# Side-chain edits in a minibinder against a Bacillota transcription regulator

The target is a transcription regulator from Bacillota.

Target sequence: MKLDFSVAVHSILYLDAHRPNKVSSRELAQSLNLNPVMIRNILSVLHKQGYLIGTVGKNGGYQLEKELTAMNLGDLYDLTIPPTISYARFITGPSKTDERVGQSPIATNISETLTDLFTVADRQYREYYHQFTMADLKEDLHHHGYFLAKEAHLES

Starting minibinder: MEELRRNLAEGLADLERLEREYEQYAPDNHEDLEDIRVEKMLIGGHLARVENYPGEVSPGDVAKMENSLETAEEEGKRYEEDLAEAKRRH

Predicted complex (target, then binder):
Amino acid sequence: MKLDFSVAVHSILYLDAHRPNKVSSRELAQSLNLNPVMIRNILSVLHKQGYLIGTVGKNGGYQLEKELTAMNLGDLYDLTIPPTISYARFITGPSKTDERVGQSPIATNISETLTDLFTVADRQYREYYHQFTMADLKEDLHHHGYFLAKEAHLES
Amino acid sequence: MEELRRNLAEGLADLERLEREYEQYAPDNHEDLEDIRVEKMLIGGHLARVENYPGEVSPGDVAKMENSLETAEEEGKRYEEDLAEAKRRH
Repeated sequence: MKLDFSVAVHSILYLDAHRPNKVSSRELAQSLNLNPVMIRNILSVLHKQGYLIGTVGKNGGYQLEKELTAMNLGDLYDLTIPPTISYARFITGPSKTDERVGQSPIATNISETLTDLFTVADRQYREYYHQFTMADLKEDLHHHGYFLAKEAHLES
Repeated sequence: MEELRRNLAEGLADLERLEREYEQYAPDNHEDLEDIRVEKMLIGGHLARVENYPGEVSPGDVAKMENSLETAEEEGKRYEEDLAEAKRRH
């Protein structure tokens, strides 16, 4: 699930490091240690959204179109990892709120309670990423712990 | 959602055909065969999600799946051209 976000982040950082040269999709795939097909969909999405310029596909070459300071990390996360709209596969208990399905208060309400819990948690951790840009992430790559220092300052 | 499922199924069938013909006429093109096989797994995974978990496919997921089909079709043109050349030499 989170691999697509990692693909986007790694590719953007790699392209930034190789400015002003175009980078082939084969070279990007090698850097990510993935088959080119695994990354092509995400590179296409980034291209359509104005993050990249160049030719998409196996024989394509890419450059960044935006500055890292203009790339919100949360926007990138939402673009690559769409919000979950159903938690049915990840929760227990009845799928309905029919009070006759189970005979305990727990069984009756647990499905909705867990759904609400996961929905709020998902929203909150996405909001965490919206505080940062790709430039902030690049700084953390070079200085490890940048996000922790910035977050502690903001939460005072 | 039924149109997306149909398009995914057709895309998968096209990839399955390309794989078989590459195995017959261009077996030495290991790079393309590997890429076709990975593409099959990706499109097949999307199809399985749509068929088995349609209520978990968001509009954002639909957009990503449609983008996957588009890119597969674009690469499919190259696979078809390379396959046609291989058939002429066979």

All structures and binding outcomes here are computed predictions, and none comes from a laboratory measurement.

## Trial 1: S68N

What does S68N, in the binder's third helix, do to binding?

Result: Predicted binding is about the same, and the starting design remains the running best. S68 hydrogen-bonds to target N41, whereas N68 rests against it. That hydrogen bond appears dispensable when another contact replaces it.

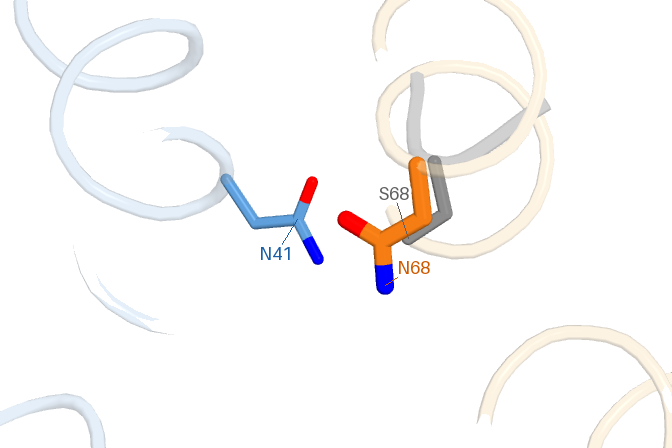
S68N beside target N41, with the old side chain in gray, the new one in orange and the target in blue. Throughout, dashed lines are the polar contacts of just the one model drawn; the discussion ignores those that don't recur across predictions.

## Trial 2: E70W

How does E70W, a large aromatic replacement in helix 3, fare?

Result: It is predicted to impair binding. E70 forms a salt bridge with target K48, and the variant cannot be placed reliably on the target. The lost charge pair, the added bulk or both could be responsible.

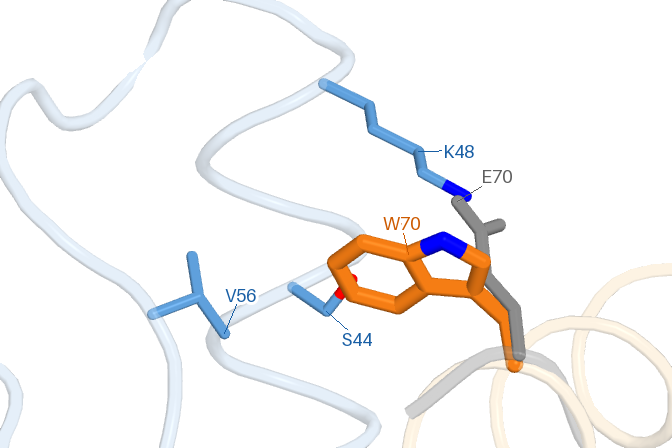
E70W overlaid on the earlier design's pose, with target S44, K48 and V56.

## Trial 3: D61R

What follows when D61R reverses a charge in helix 3?

Result: The variant scores below the running best. D61 only grazes target P82, yet arginine leaves the binding arrangement uncertain. So faint a contact does not explain the loss.

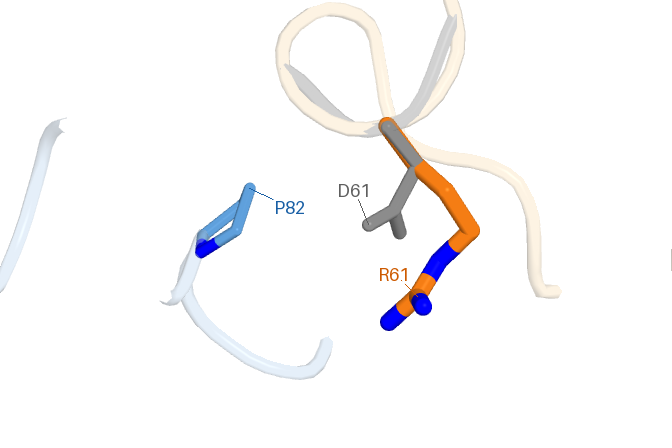
D61R overlaid on the earlier design's pose, with target P82.

## Trial 4: E75Q

What happens when E75Q turns a helix 3 acid into its amide?

Result: The edit is predicted to weaken binding. E75 hydrogen-bonds to the backbone of target K58, while Q75 yields no dependable complex. Glutamine has similar reach and can also form hydrogen bonds, which suggests that the negative charge matters.

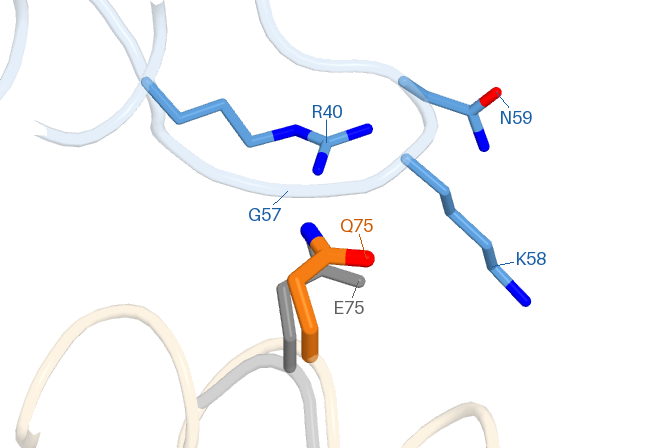
E75Q with target R40, G57, K58 and N59.

## Trial 5: Y79L

How does Y79L, which trades a ring for a branched side chain in helix 3, compare?

Result: It gives a poorer predicted binder. Y79 has no consistent contact with the target, but the leucine variant finds no well-defined placement. The contacts offer no explanation, though the tyrosine might support the binder's own fold.

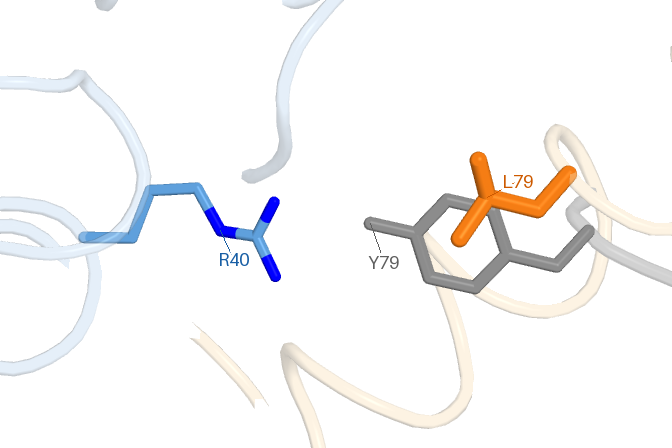
Y79L with target R40.

## Trial 6: D61M

What is the effect of a flexible nonpolar side chain, introduced by D61M?

Result: Predicted binding is essentially unchanged, so the edit is not kept. M61 lies against target P82, which D61 only brushes. Since the acid can go without penalty, the trouble with D61R probably lies in arginine's positive charge or size.

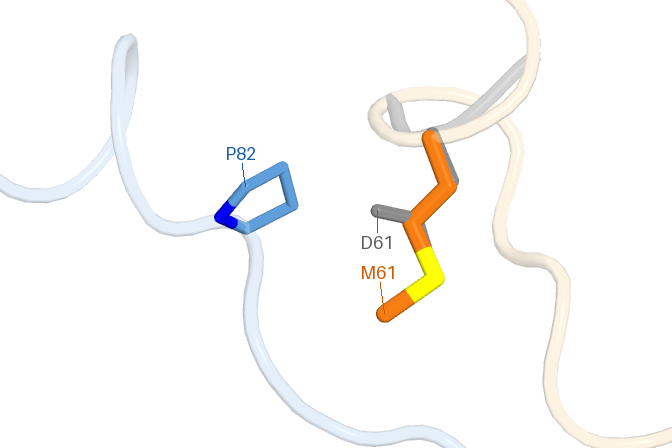
D61M with target P82.

## Trial 7: E75N

How does the shorter amide of E75N perform?

Result: It scores below the running best. E75 reaches the backbone of target K58, but with N75 the model cannot settle on a bound structure. Both amides fall short despite their different lengths, again pointing to charge.

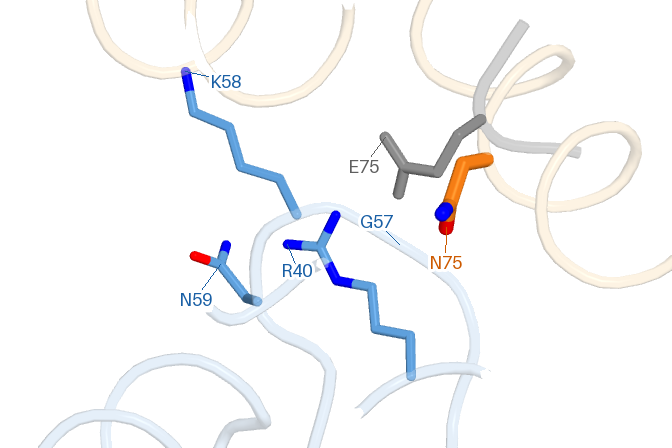
E75N with target R40, G57, K58 and N59.

## Trial 8: T71R

What does T71R, a long basic replacement in helix 3, do?

Result: It is predicted to impair binding. T71 lightly touches target R40 and S44, and the variant has no trustworthy docked position. Arginine may crowd this target helix or be repelled by R40.

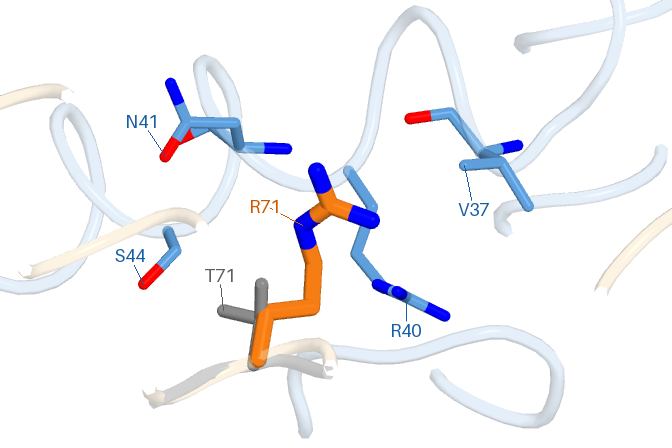
T71R overlaid on the earlier design's pose, with target V37, R40, N41 and S44.

## Trial 9: D32L

What happens when D32L makes a helix 2 position hydrophobic?

Result: The variant is a poorer predicted binder. D32 makes a salt bridge with target K58, and with leucine the complex becomes uncertain. The two side chains have similar shapes, so the missing charge is the likely cause.

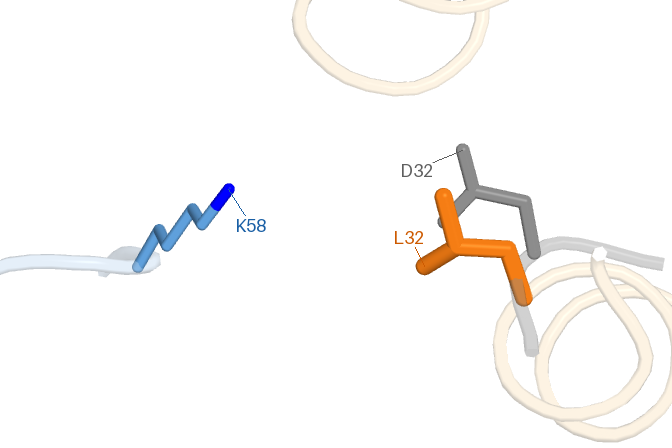
D32L with target K58.

## Trial 10: E75D

How does shortening an acid by one carbon, through E75D, affect binding?

Result: The edit is predicted to improve binding, and the variant becomes the running best. Where E75 hydrogen-bonds to the backbone of target K58, D75 forms a salt bridge with target R40. The shorter side chain seems to place its charge better for that arginine. Length alone is an unlikely explanation, since the similarly sized N75 fares poorly.

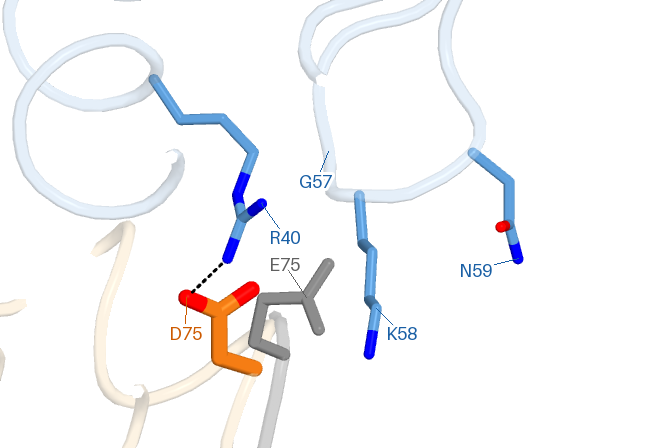
E75D with target R40, G57, K58 and N59.

## Trial 11: R78Y

With D75 in place, what does R78Y in helix 3 do?

Result: It is predicted to strengthen binding greatly and is carried forward. R78 lies against target K58, bringing two positive charges together. Y78 keeps that contact and also meets target N59, so relief of repulsion and the ring's broad surface may both help. Elsewhere, binder T71 settles against target R40, while binder E31 loses its salt bridge to target K58.

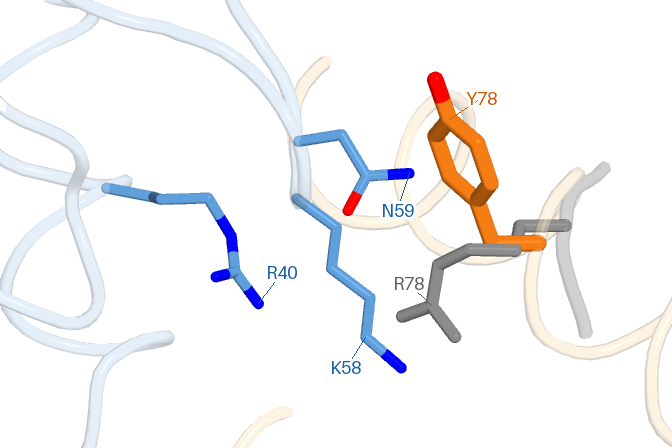
R78Y with target R40, K58 and N59.

## Trial 12: G55D

What comes of G55D, which adds an acidic side chain to a binder loop?

Result: The variant is a better predicted binder and takes over as the running best. G55 and D55 both merely skim target I85 and S86, so the contacts do not account for the gain. Aspartate might make the loop less flexible.

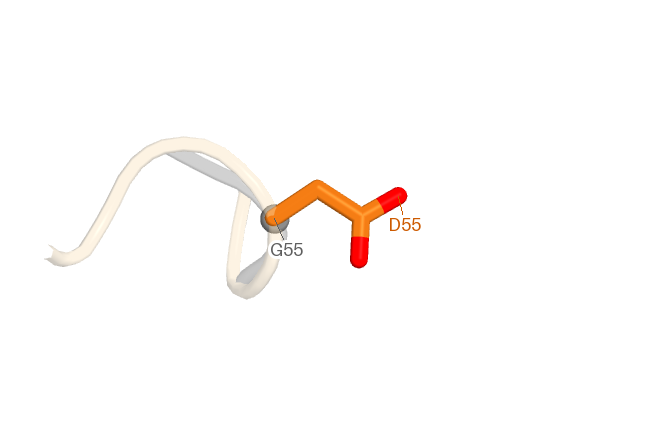
G55D, with no target residue near enough to be drawn.

## Trial 13: Y53F

What happens when Y53F removes a hydroxyl group in the same loop?

Result: The variant scores below the running best and is set aside. Both rings rest against target R89, leaving the difference unexplained. The hydroxyl may help indirectly, perhaps by supporting the loop's shape.

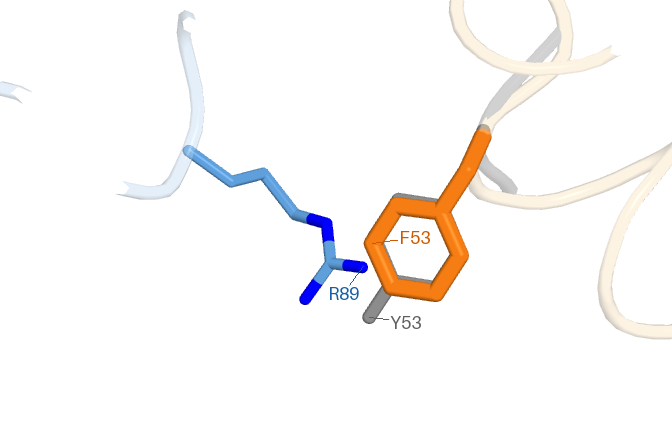
Y53F with target R89.

## Trial 14: D32K

How does the helix 2 charge reversal D32K fare?

Result: It is predicted to weaken binding and is not kept. The salt bridge from D32 to target K58 gives way to two nearby positive charges. Binder D75 also loses a hydrogen bond to the K58 backbone that it makes in the running best. Together with D32L, this argues for an acid here.

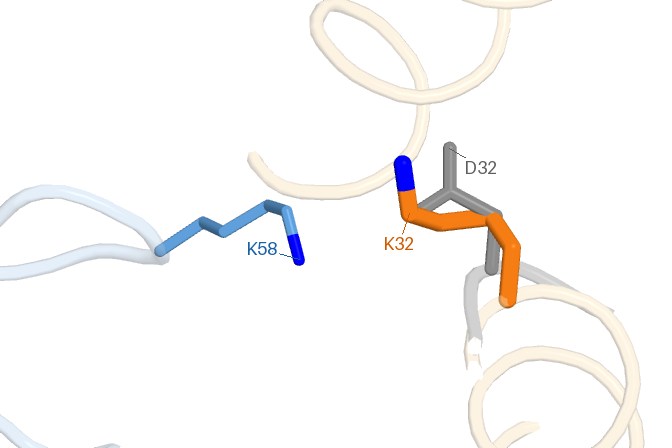
D32K with target K58.

## Trial 15: V38M

What does lengthening a nonpolar helix 2 side chain with V38M do?

Result: It is predicted to impair binding, so valine stays. Binder V38 sits against target N35 and V37, and methionine keeps both contacts while also reaching target M38. The added contact does not explain the loss, but compact valine may fit with less strain.

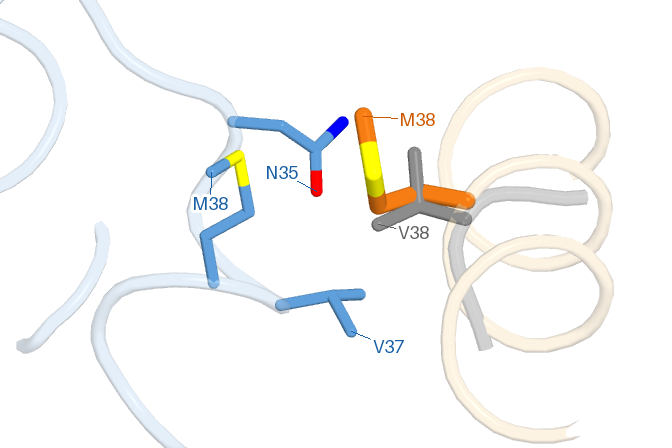
Binder edit V38M with target N35, V37 and M38.

## The final design

The overall best carries E75D, R78Y and G55D, and is a far better predicted binder than the starting design.

Final sequence: MEELRRNLAEGLADLERLEREYEQYAPDNHEDLEDIRVEKMLIGGHLARVENYPDEVSPGDVAKMENSLETAEEDGKYYEEDLAEAKRRH

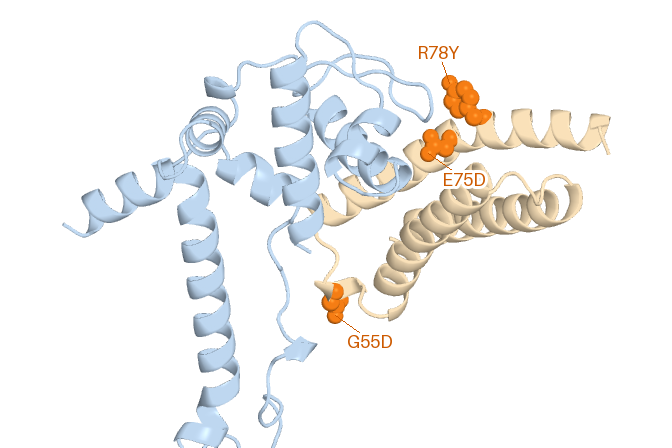
The final complex, with the target in pale blue, the binder in pale orange and the side chains that differ from the start as orange spheres.

## What this target wants from a binder

The predictions favor acids facing the target's basic residues. Binder D32 pairs with target K58, binder E70 with target K48, and binder D75 with target R40, where aspartate is preferred to glutamate. At binder position 78, beside target K58 and N59, tyrosine is strongly favored over arginine. The predictions also prefer compact valine at binder position 38 and, in the loop, tyrosine at 53 and aspartate at 55. Positions 61 and 68 tolerate methionine and asparagine, respectively.

Other modelled contacts go untested by these edits. Binder E31 and D35 pair with target R26, binder E56 with target R89, binder D82 with target K58, and binder K64 with target D4. Binder N67 hydrogen-bonds to target S44 and K48.

The predictions disfavor positive charge at binder positions 32 and 78, arginine at 61 or 71, neutral replacements for the acids at 32 and 75, and tryptophan at 70. They also favor keeping binder Y79, even though it makes no steady contact with the target.